# Reshaping a nanobody against a DUF4806 domain

The nanobody covers a largely helical surface on a DUF4806 domain-containing protein from Ignelater luminosus, where nonpolar side chains lie beside charged ones.

Target: MKTKRLSTIGGSSVRNTTMNMLKYLLTNQVAMKFNWSGKDKKPFKKTKMCCAIIDAVKLPYGTSGPHTSYLSDKVIKESIQDWLKLAKSRYTYNLKKDT

Starting nanobody: QVQLVESGGGLVQAGGSLRLSCAASGSISSIRVMGWYRQAPGKERELVAAIASSVPIAYYADSVKGRFTISRDNAKNTVYLQMNSLKPEDTAVYYCAARLSGYNYNYWGQGTQVTVSS

Structure prediction before any mutation:
């Protein structure tokens, strides 16, 4: 995990917000070591980073008003899964750009 | 058990600044999110800003973006709200809150009054 300055949560949807945070918090090199369940890779669902990302996505929700409708964990999970699946491709693309 | 103590409230003219502090004590290792809510007379309590405990990610309500900044000092277990360019509409009791998991804030401070005169 890289050291990062404080960033404001943002995005056009729960999916977009989740992917923006993953992009901000993880390098592709680190991300490609994981999948969600840990079959043949490290299990991302068990990490403190995963917990922190879920907590961050939930920041504007809950507690009062129209946001008492809670986010489906399924959308957050699927967004993380999709982002992890493509980590190696993003890493390989960026290596070619840097050479 | 977590105790939250706010400070820094007061009376200020429009355009001025205040810095709120919230010191956390007790079983603070379990805190996932800390945030600031405010409640003006006759209005529902609203989330102003929140900061995640273990990642550098914050949320701001649209009404305060660009004017308020939430921050943390992990060594002091303290969260701050720097409030700049204050408006009369910012007048409210400001509450510090802490969330352990999920969506609900489990612990609340006593509140500190912020009054912005025109």
């Amino acid at each position: 995990m890289k050291t990062k300055r404080l960033s404001t949560i943002g995005g056009s949807s729960v999916r977009n917000t989740t992917m923006n945070m993953l992009k901000y918090l993880l390098t592709n090199q680190v991300a490609m070591k994981f999948n969600w369940s840990g079959k043949d890779k490290k299990p991302f669902k068990k990490t403190k980073m995963c917990c922190a990302i879920i907590d961050a996505v939930k920041l504007p929700y809950g507690t009062s008003g129209p946001h008492t409708s809670y986010l489906s964990d399924k959308v957050i999970k699927e967004s993380i899964q999709d982002w992890l699946k493509l980590a190696k491709s993003r890493y390989t693309y960026n290596l070619k750009k840097d050479t | 058990q977590v105790q939250l103590v706010e400070s820094g409230g007061g009376l200020v003219q429009a355009g001025g600044s205040l810095r709120l502090s919230c010191a956390a004590s007790g079983s603070i290792s379990s805190i996932r999110v800390m945030g600031w809510y405010r409640q003006a007379p006759g209005k529902e309590r609203e989330l102003v800003a929140a900061i995640a405990s273990s990642v550098p990610i914050a949320y701001y309500a649209d009404s305060v973006k660009g004017r308020f900044t939430i921050s943390r000092d992990n060594a002091k277990n303290t969260v701050y709200l720097q409030m700049n360019s204050l408006k009369p509409e910012d007048t409210a009791v400001y509450y510090c809150a802490a969330r352990l998991s999920g969506y609900n804030y489990n612990y609340w401070g006593q509140g500190t009054q912020v009054t912005v005169s025109s």

All structures and binding effects here are computed predictions, not experimental findings. Numbering is sequential along each chain, with no antibody scheme. Each variant makes its replacements in the best design so far, initially the starting nanobody, and is compared with it.

## Y59→R/N104→D

Problem: Is predicted binding lower or higher after Y59→R/N104→D?

Solution: Much lower. The binder's Y59, in CDR2, rests on target L59 and P60, while its N104, in CDR3, only grazes target T63. The variant cannot be placed reliably. Putting charge against a nonpolar patch is one possible cause.

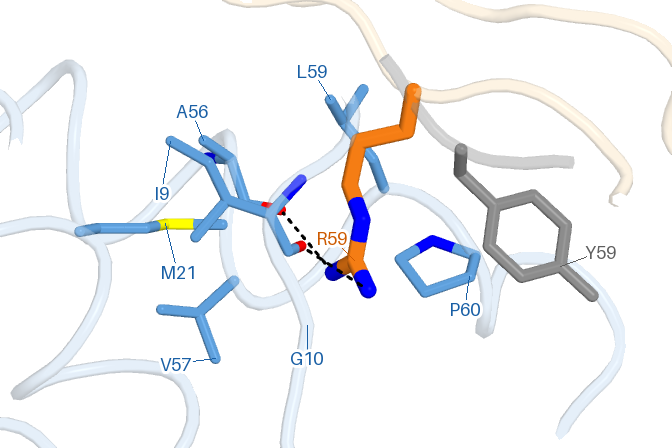
Y59→R near target L59 and P60, with the old side chain gray, the new orange and the target blue. Dashes in these pictures mark polar contacts in a single prediction; the text counts only contacts that most of the models share.

## I51→W/N104→F

Problem: Would you expect I51→W/N104→F to destabilise the complex?

Solution: Yes, probably severely. The binder's I51 (CDR2) and N104 only brush target L59 and T63, respectively. With aromatics at both, no dependable pose emerges, and such faint original contacts do not explain why.

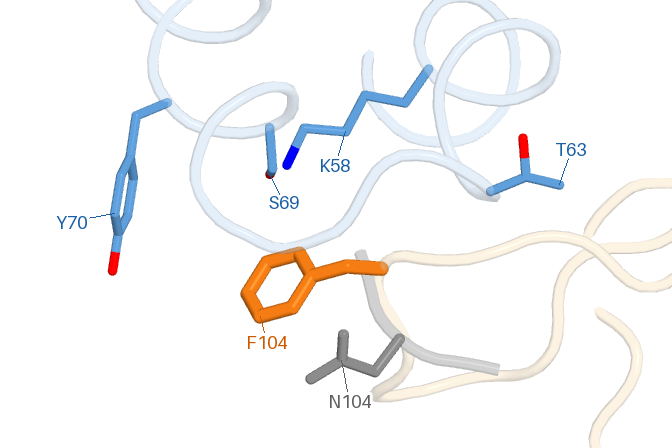
N104→F near target K58, T63 and Y70.

## R32→S/Y103→F

Problem: Should the nanobody bind better or worse after R32→S/Y103→F?

Solution: Far worse, the prediction says. Its R32 (CDR1) lies against target C51 and D55. Its Y103 (CDR3) touches target K58, Y61, G62 and Y70 and hydrogen-bonds to the L71 backbone. The pose becomes uncertain, perhaps from losing a positive charge beside an acid, a hydroxyl, or both.

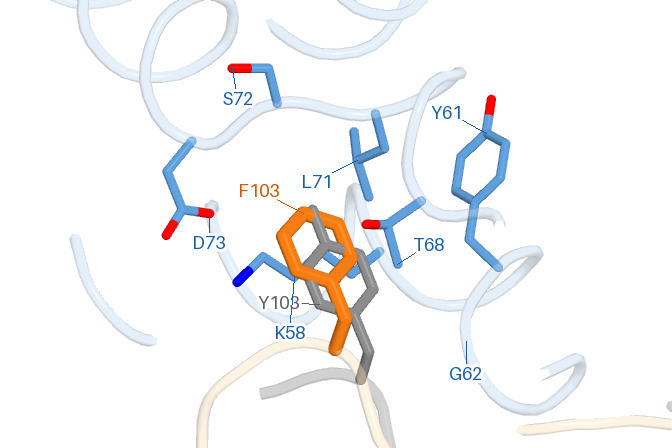
Y103→F near target K58, Y61 and L71.

## Y59→R/Y105→D

Problem: Can you assess whether Y59→R/Y105→D makes a better or worse binder?

Solution: A much worse one is predicted, with no trustworthy pose. The binder's Y105 (CDR3) hardly reaches target T63, so suspicion falls on removing the ring from target L59 and P60.

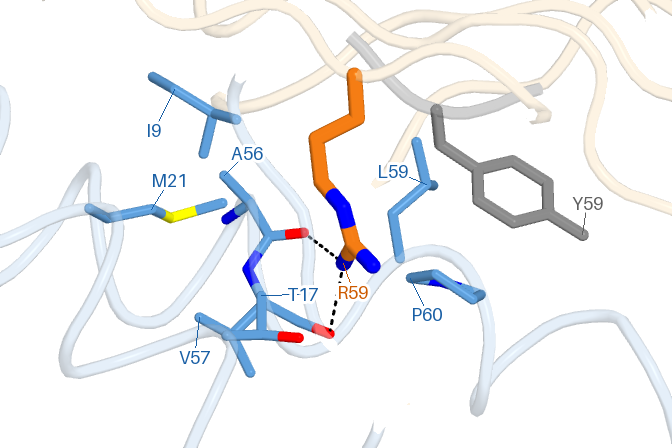
Y59→R near target M21, L59 and P60.

## I57→P/Y103→F

Problem: Does I57→P/Y103→F lower or raise predicted binding?

Solution: It lowers it sharply. The binder's I57 (CDR2) nestles among target I9, M21, Y24 and A56. Proline offers less reach and constrains the backbone, which, alongside the lost hydroxyl at 103, may explain why no clear pose forms.

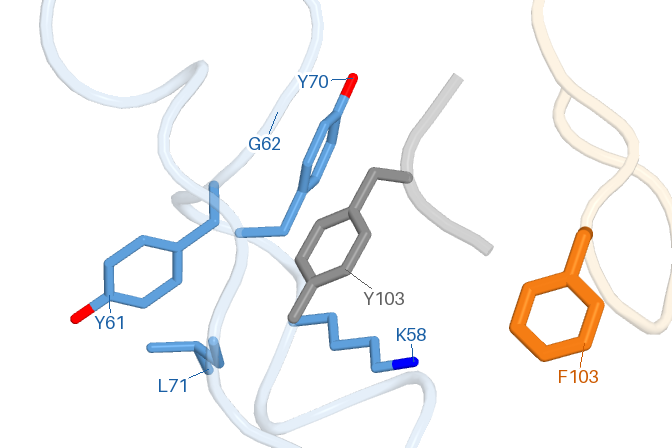
Y103→F overlaid on the earlier pose, near target K58, Y61 and L71.

## I57→H/Y103→K

Problem: Is I57→H/Y103→K likely to destabilise the complex?

Solution: Yes, probably greatly, and the pose is unresolved. Histidine brings polarity to the hydrophobic pocket around target M21, while lysine puts positive charge near target K58. Either could hurt.

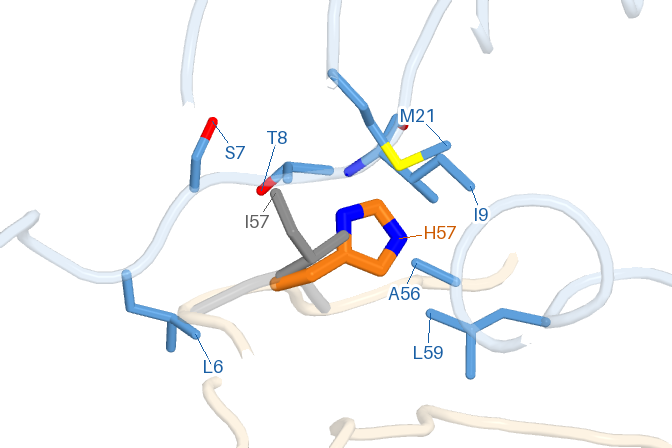
I57→H overlaid on the earlier pose, near target I9, M21 and A56.

## Y59→R/Y103→F

Problem: Would binding be better or worse with Y59→R/Y103→F?

Solution: Far worse, according to the model, which finds no convincing pose. Arginine again replaces the ring covering target L59 and P60. Its poor showing with different partners suggests a mismatch, though it is never tested alone.

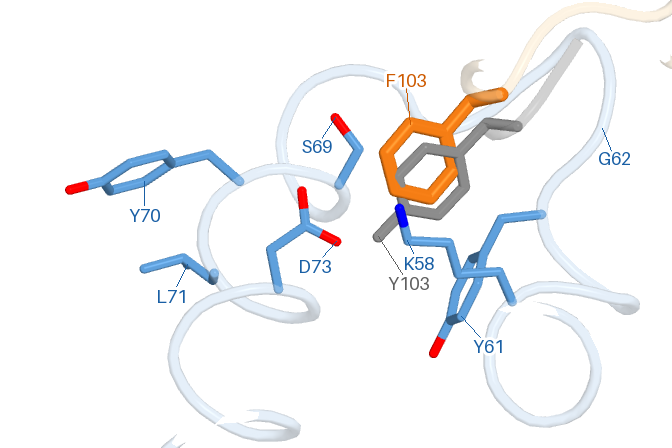
Y103→F near target K58, Y70 and L71.

## V33→I/A58→P

Problem: How would you judge the binder after V33→I/A58→P, better or worse?

Solution: Much worse, by prediction, with no settled pose. The binder's V33 (CDR1) leans on target L59, and its A58 (CDR2) skims target L6 and L59. Isoleucine may crowd its spot, or proline may distort CDR2.

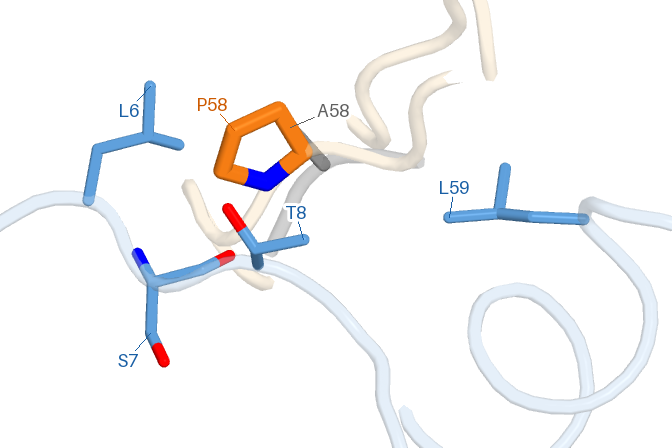
A58→P overlaid on the earlier pose, near target L6 and L59.

## I57→M/Y103→F

Problem: Is computed binding lower or higher after I57→M/Y103→F?

Solution: Lower, though a pose survives. The binder's M57 keeps target I9, M21 and A56 but loses Y24. Its F103 keeps target K58 and Y61 and reaches S72, but gives up G62, Y70 and the L71 hydrogen bond. Binder N104 gains target T63, while V55 leaves target L25. With the same partner, methionine fares better than proline, probably because it fills the pocket better.

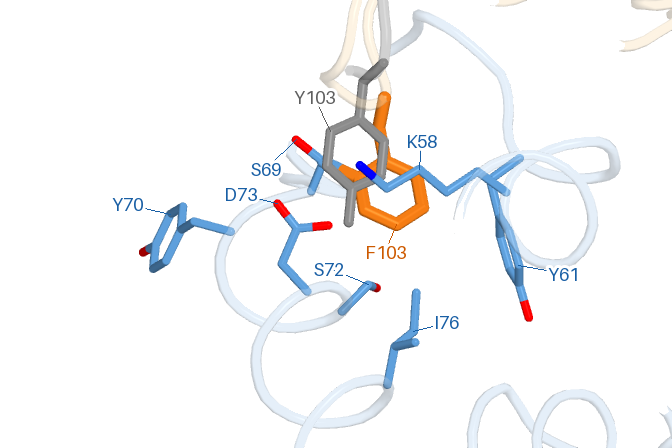
Y103→F near target K58, Y61 and S72.

## V33→R/G102→D

Problem: Do you expect V33→R/G102→D to destabilise the complex?

Solution: Yes, a large loss is predicted. The binder's V33 meets target L59, and its G102 (CDR3) just reaches target K58. Although target D55 and K58 offer opposite charges, no reliable pose appears. Arginine may not fit, or the loop may need glycine's flexibility.

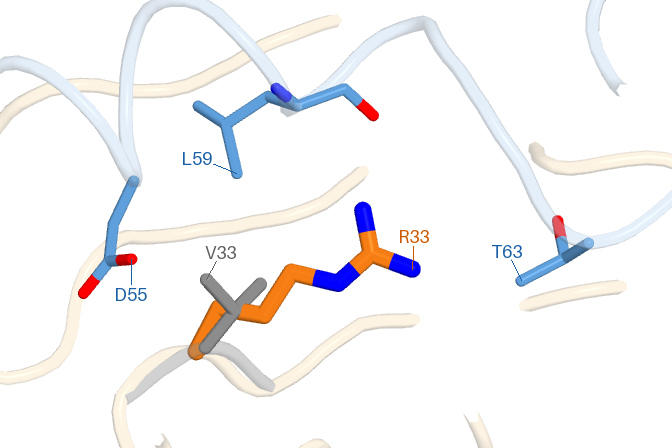
V33→R overlaid on the earlier pose, near target D55 and L59.

## S53→L/P56→G

Problem: Should the nanobody bind better or worse after S53→L/P56→G?

Solution: Better, the model predicts. In CDR2, P56 rests on target L25, whereas G56 makes a backbone-to-backbone hydrogen bond with target K4. Glycine's flexibility and free amide NH plausibly allow this. Binder position 53 has no steady contact before or after, but could shape the loop. Binder V33 also gains target D55, and binder A52 gains target A56. Both replacements are carried forward.

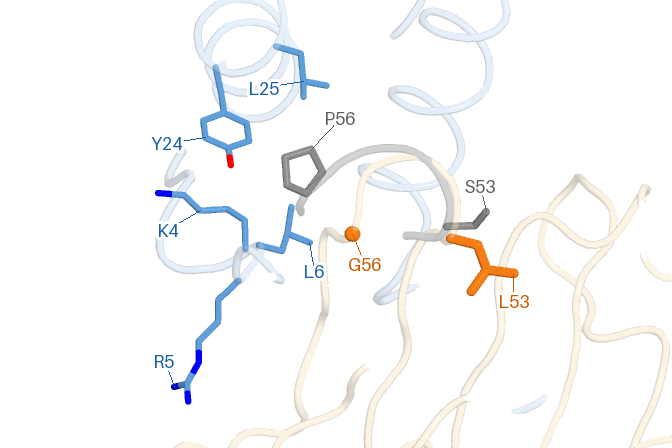
S53→L/P56→G near target K4, R5 and L25.

## I51→L/Y59→R

Problem: Can you say whether I51→L/Y59→R gives a better or worse binder?

Solution: A far worse one, in the prediction. The binder's Y59 now covers target L6, L59 and P60. R59 loses L6 but hydrogen-bonds to the target's I9 backbone, while L51, like I51, barely reaches target L59. The pose shifts: binder V33 leaves target D55, and I57 trades target L6 for I9. The new bond apparently cannot repay the lost packing.

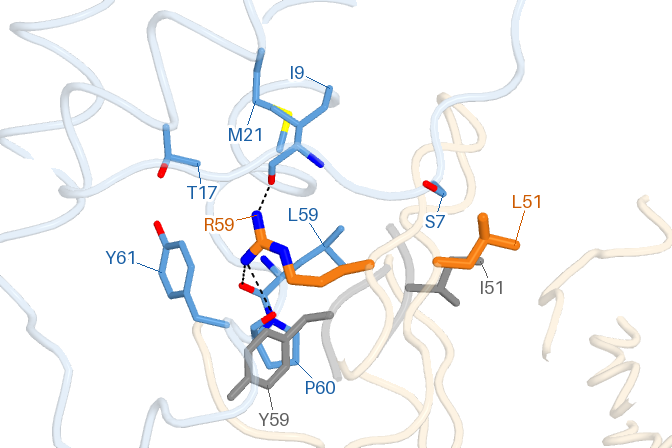
I51→L/Y59→R near target I9, L59 and P60.

## Y59→A/Y103→M

Problem: Is modelled binding lower or higher after Y59→A/Y103→M?

Solution: Much lower. The binder's A59 keeps target L59 but loses L6 and P60. Its M103 retains target K58 and Y61, exchanging G62 for T68 and L71, and V33 loses target D55. Uncovering the nonpolar patch seems the likelier cost.

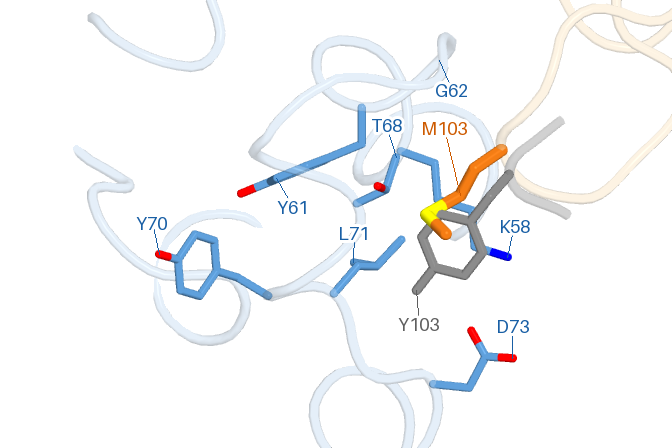
Y103→M near target K58, Y61 and L71.

## G56→A/I57→N

Problem: Would you expect G56→A/I57→N to destabilise the complex?

Solution: Yes, probably severely. The binder's A56 loses the bond to target K4 and merely grazes R5. Its N57 hydrogen-bonds to the target's S7 backbone and touches L6, A56 and L59, but abandons M21 and Y24. Binder V33 loses target D55. Both backbone pairing and pocket filling appear to suffer.

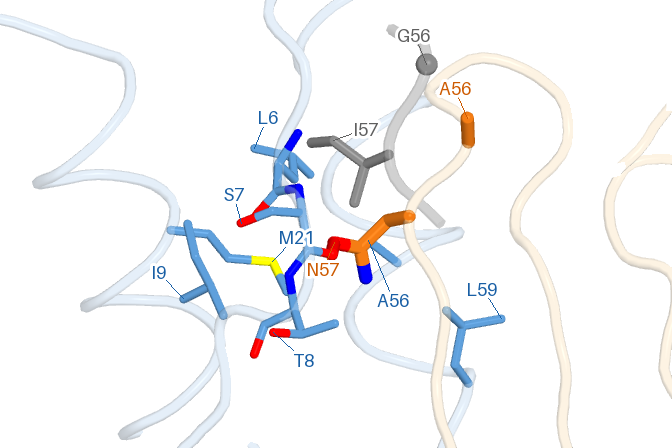
G56→A/I57→N near target L6, S7 and M21.

## R32→N/N104→L

Problem: Would binding be better or worse with R32→N/N104→L?

Solution: Far worse is the prediction, and the pose is uncertain. The binder's R32 now forms a salt bridge with target D55, which neutral asparagine cannot make. Its N104 only brushes target S64, so the lost charge is the stronger suspect.

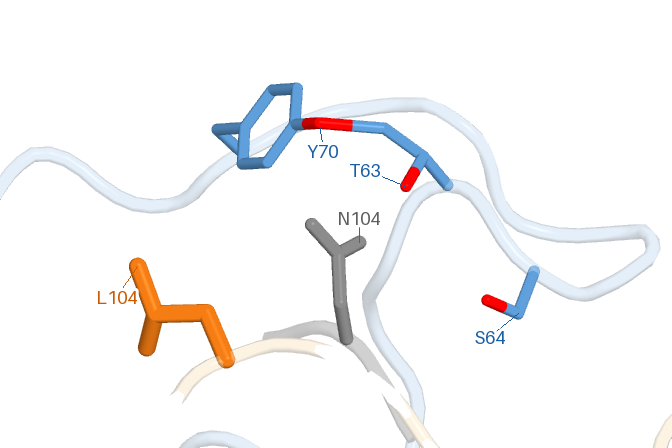
N104→L overlaid on the earlier pose, near target T63 and S64.

## V55→Y/Y59→W

Problem: What is your assessment of V55→Y/Y59→W, a better or worse binder?

Solution: A much worse one is predicted. In CDR2, Y55 keeps target A52 but swaps L25 for M49, while W59 keeps target L59 and P60 but swaps L6 for I9. Binder I57 gains target I9, and R32 loses target C51. The bulkier rings may disturb a close fit.

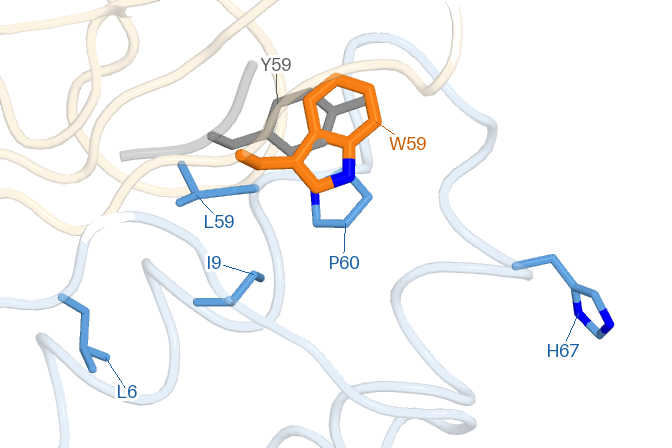
Y59→W near target I9, L59 and P60.

## R32→N/A58→V

Problem: Does R32→N/A58→V leave predicted binding lower or higher?

Solution: Far lower, without a dependable pose. The binder's A58 now pairs its backbone with target K4 and L6. Valine could in principle keep those bonds, so removing the salt bridge to target D55 is the readier explanation.

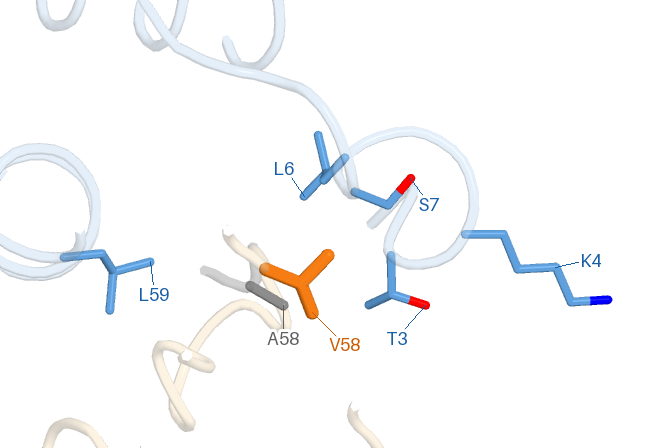
A58→V near target T3, K4 and L6.

## A58→T/Y103→S

Problem: Is A58→T/Y103→S likely to destabilise the complex?

Solution: No, the complex is likely stabilised. The binder's T58 keeps the backbone bonds to target K4 and L6 and adds contact with T3; threonine suits such extended strands. Y103 lies against target K58, Y61 and G62, but S103 has no steady contact. The pose shifts, bringing binder I57 onto target K4 and framework N74 onto target M1. Neither replacement can be credited alone, and both are kept.

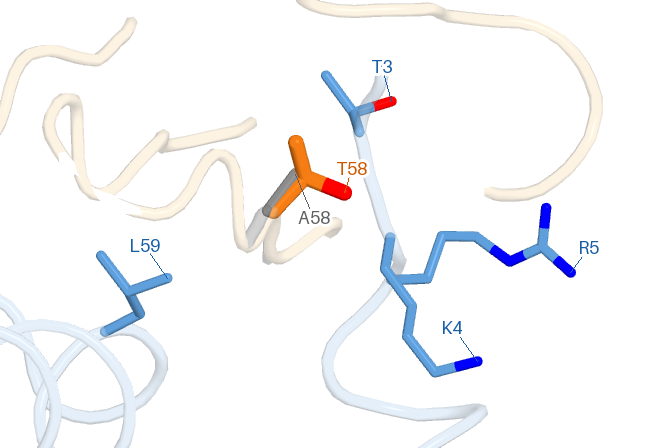
A58→T near target T3, K4 and R5.

## What this target wants

The best design carries S53→L/P56→G/A58→T/Y103→S. It is predicted to bind far better than the starting nanobody, with moderate confidence in its interface.

Final nanobody: QVQLVESGGGLVQAGGSLRLSCAASGSISSIRVMGWYRQAPGKERELVAAIALSVGITYYADSVKGRFTISRDNAKNTVYLQMNSLKPEDTAVYYCAARLSGSNYNYWGQGTQVTVSS

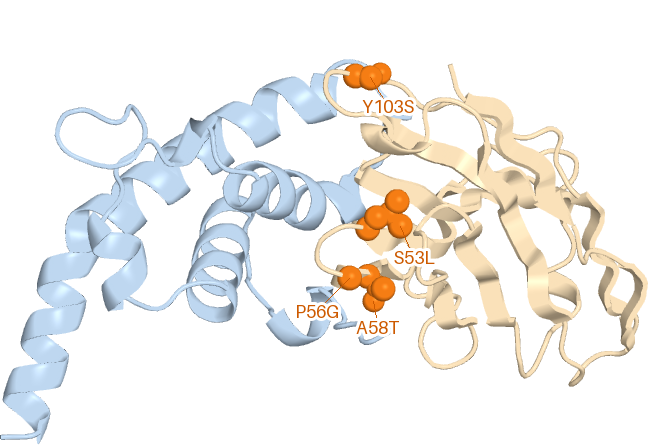
The final complex, target pale blue and binder pale orange, with the replaced side chains as orange spheres.

Since replacements come in pairs, single-position preferences are inferences. The predictions favor a CDR2 that pairs its backbone with target K4 and L6, using flexible glycine at binder position 56 and threonine at 58. They favor hydrophobic isoleucine at 57 against target L6, M21, Y24 and A56, and tyrosine at 59 over target L59 and P60. In CDR1, they favor positive arginine at 32 for target D55, and compact valine at 33 against target D55 and L59.

Binder position 103 need not be aromatic, despite its many initial contacts. The predictions discourage proline at 57 or 58, polar residues at 57, loss of the charge at 32, extra bulk at 33 or 55, and charged, tiny or oversized side chains at 59.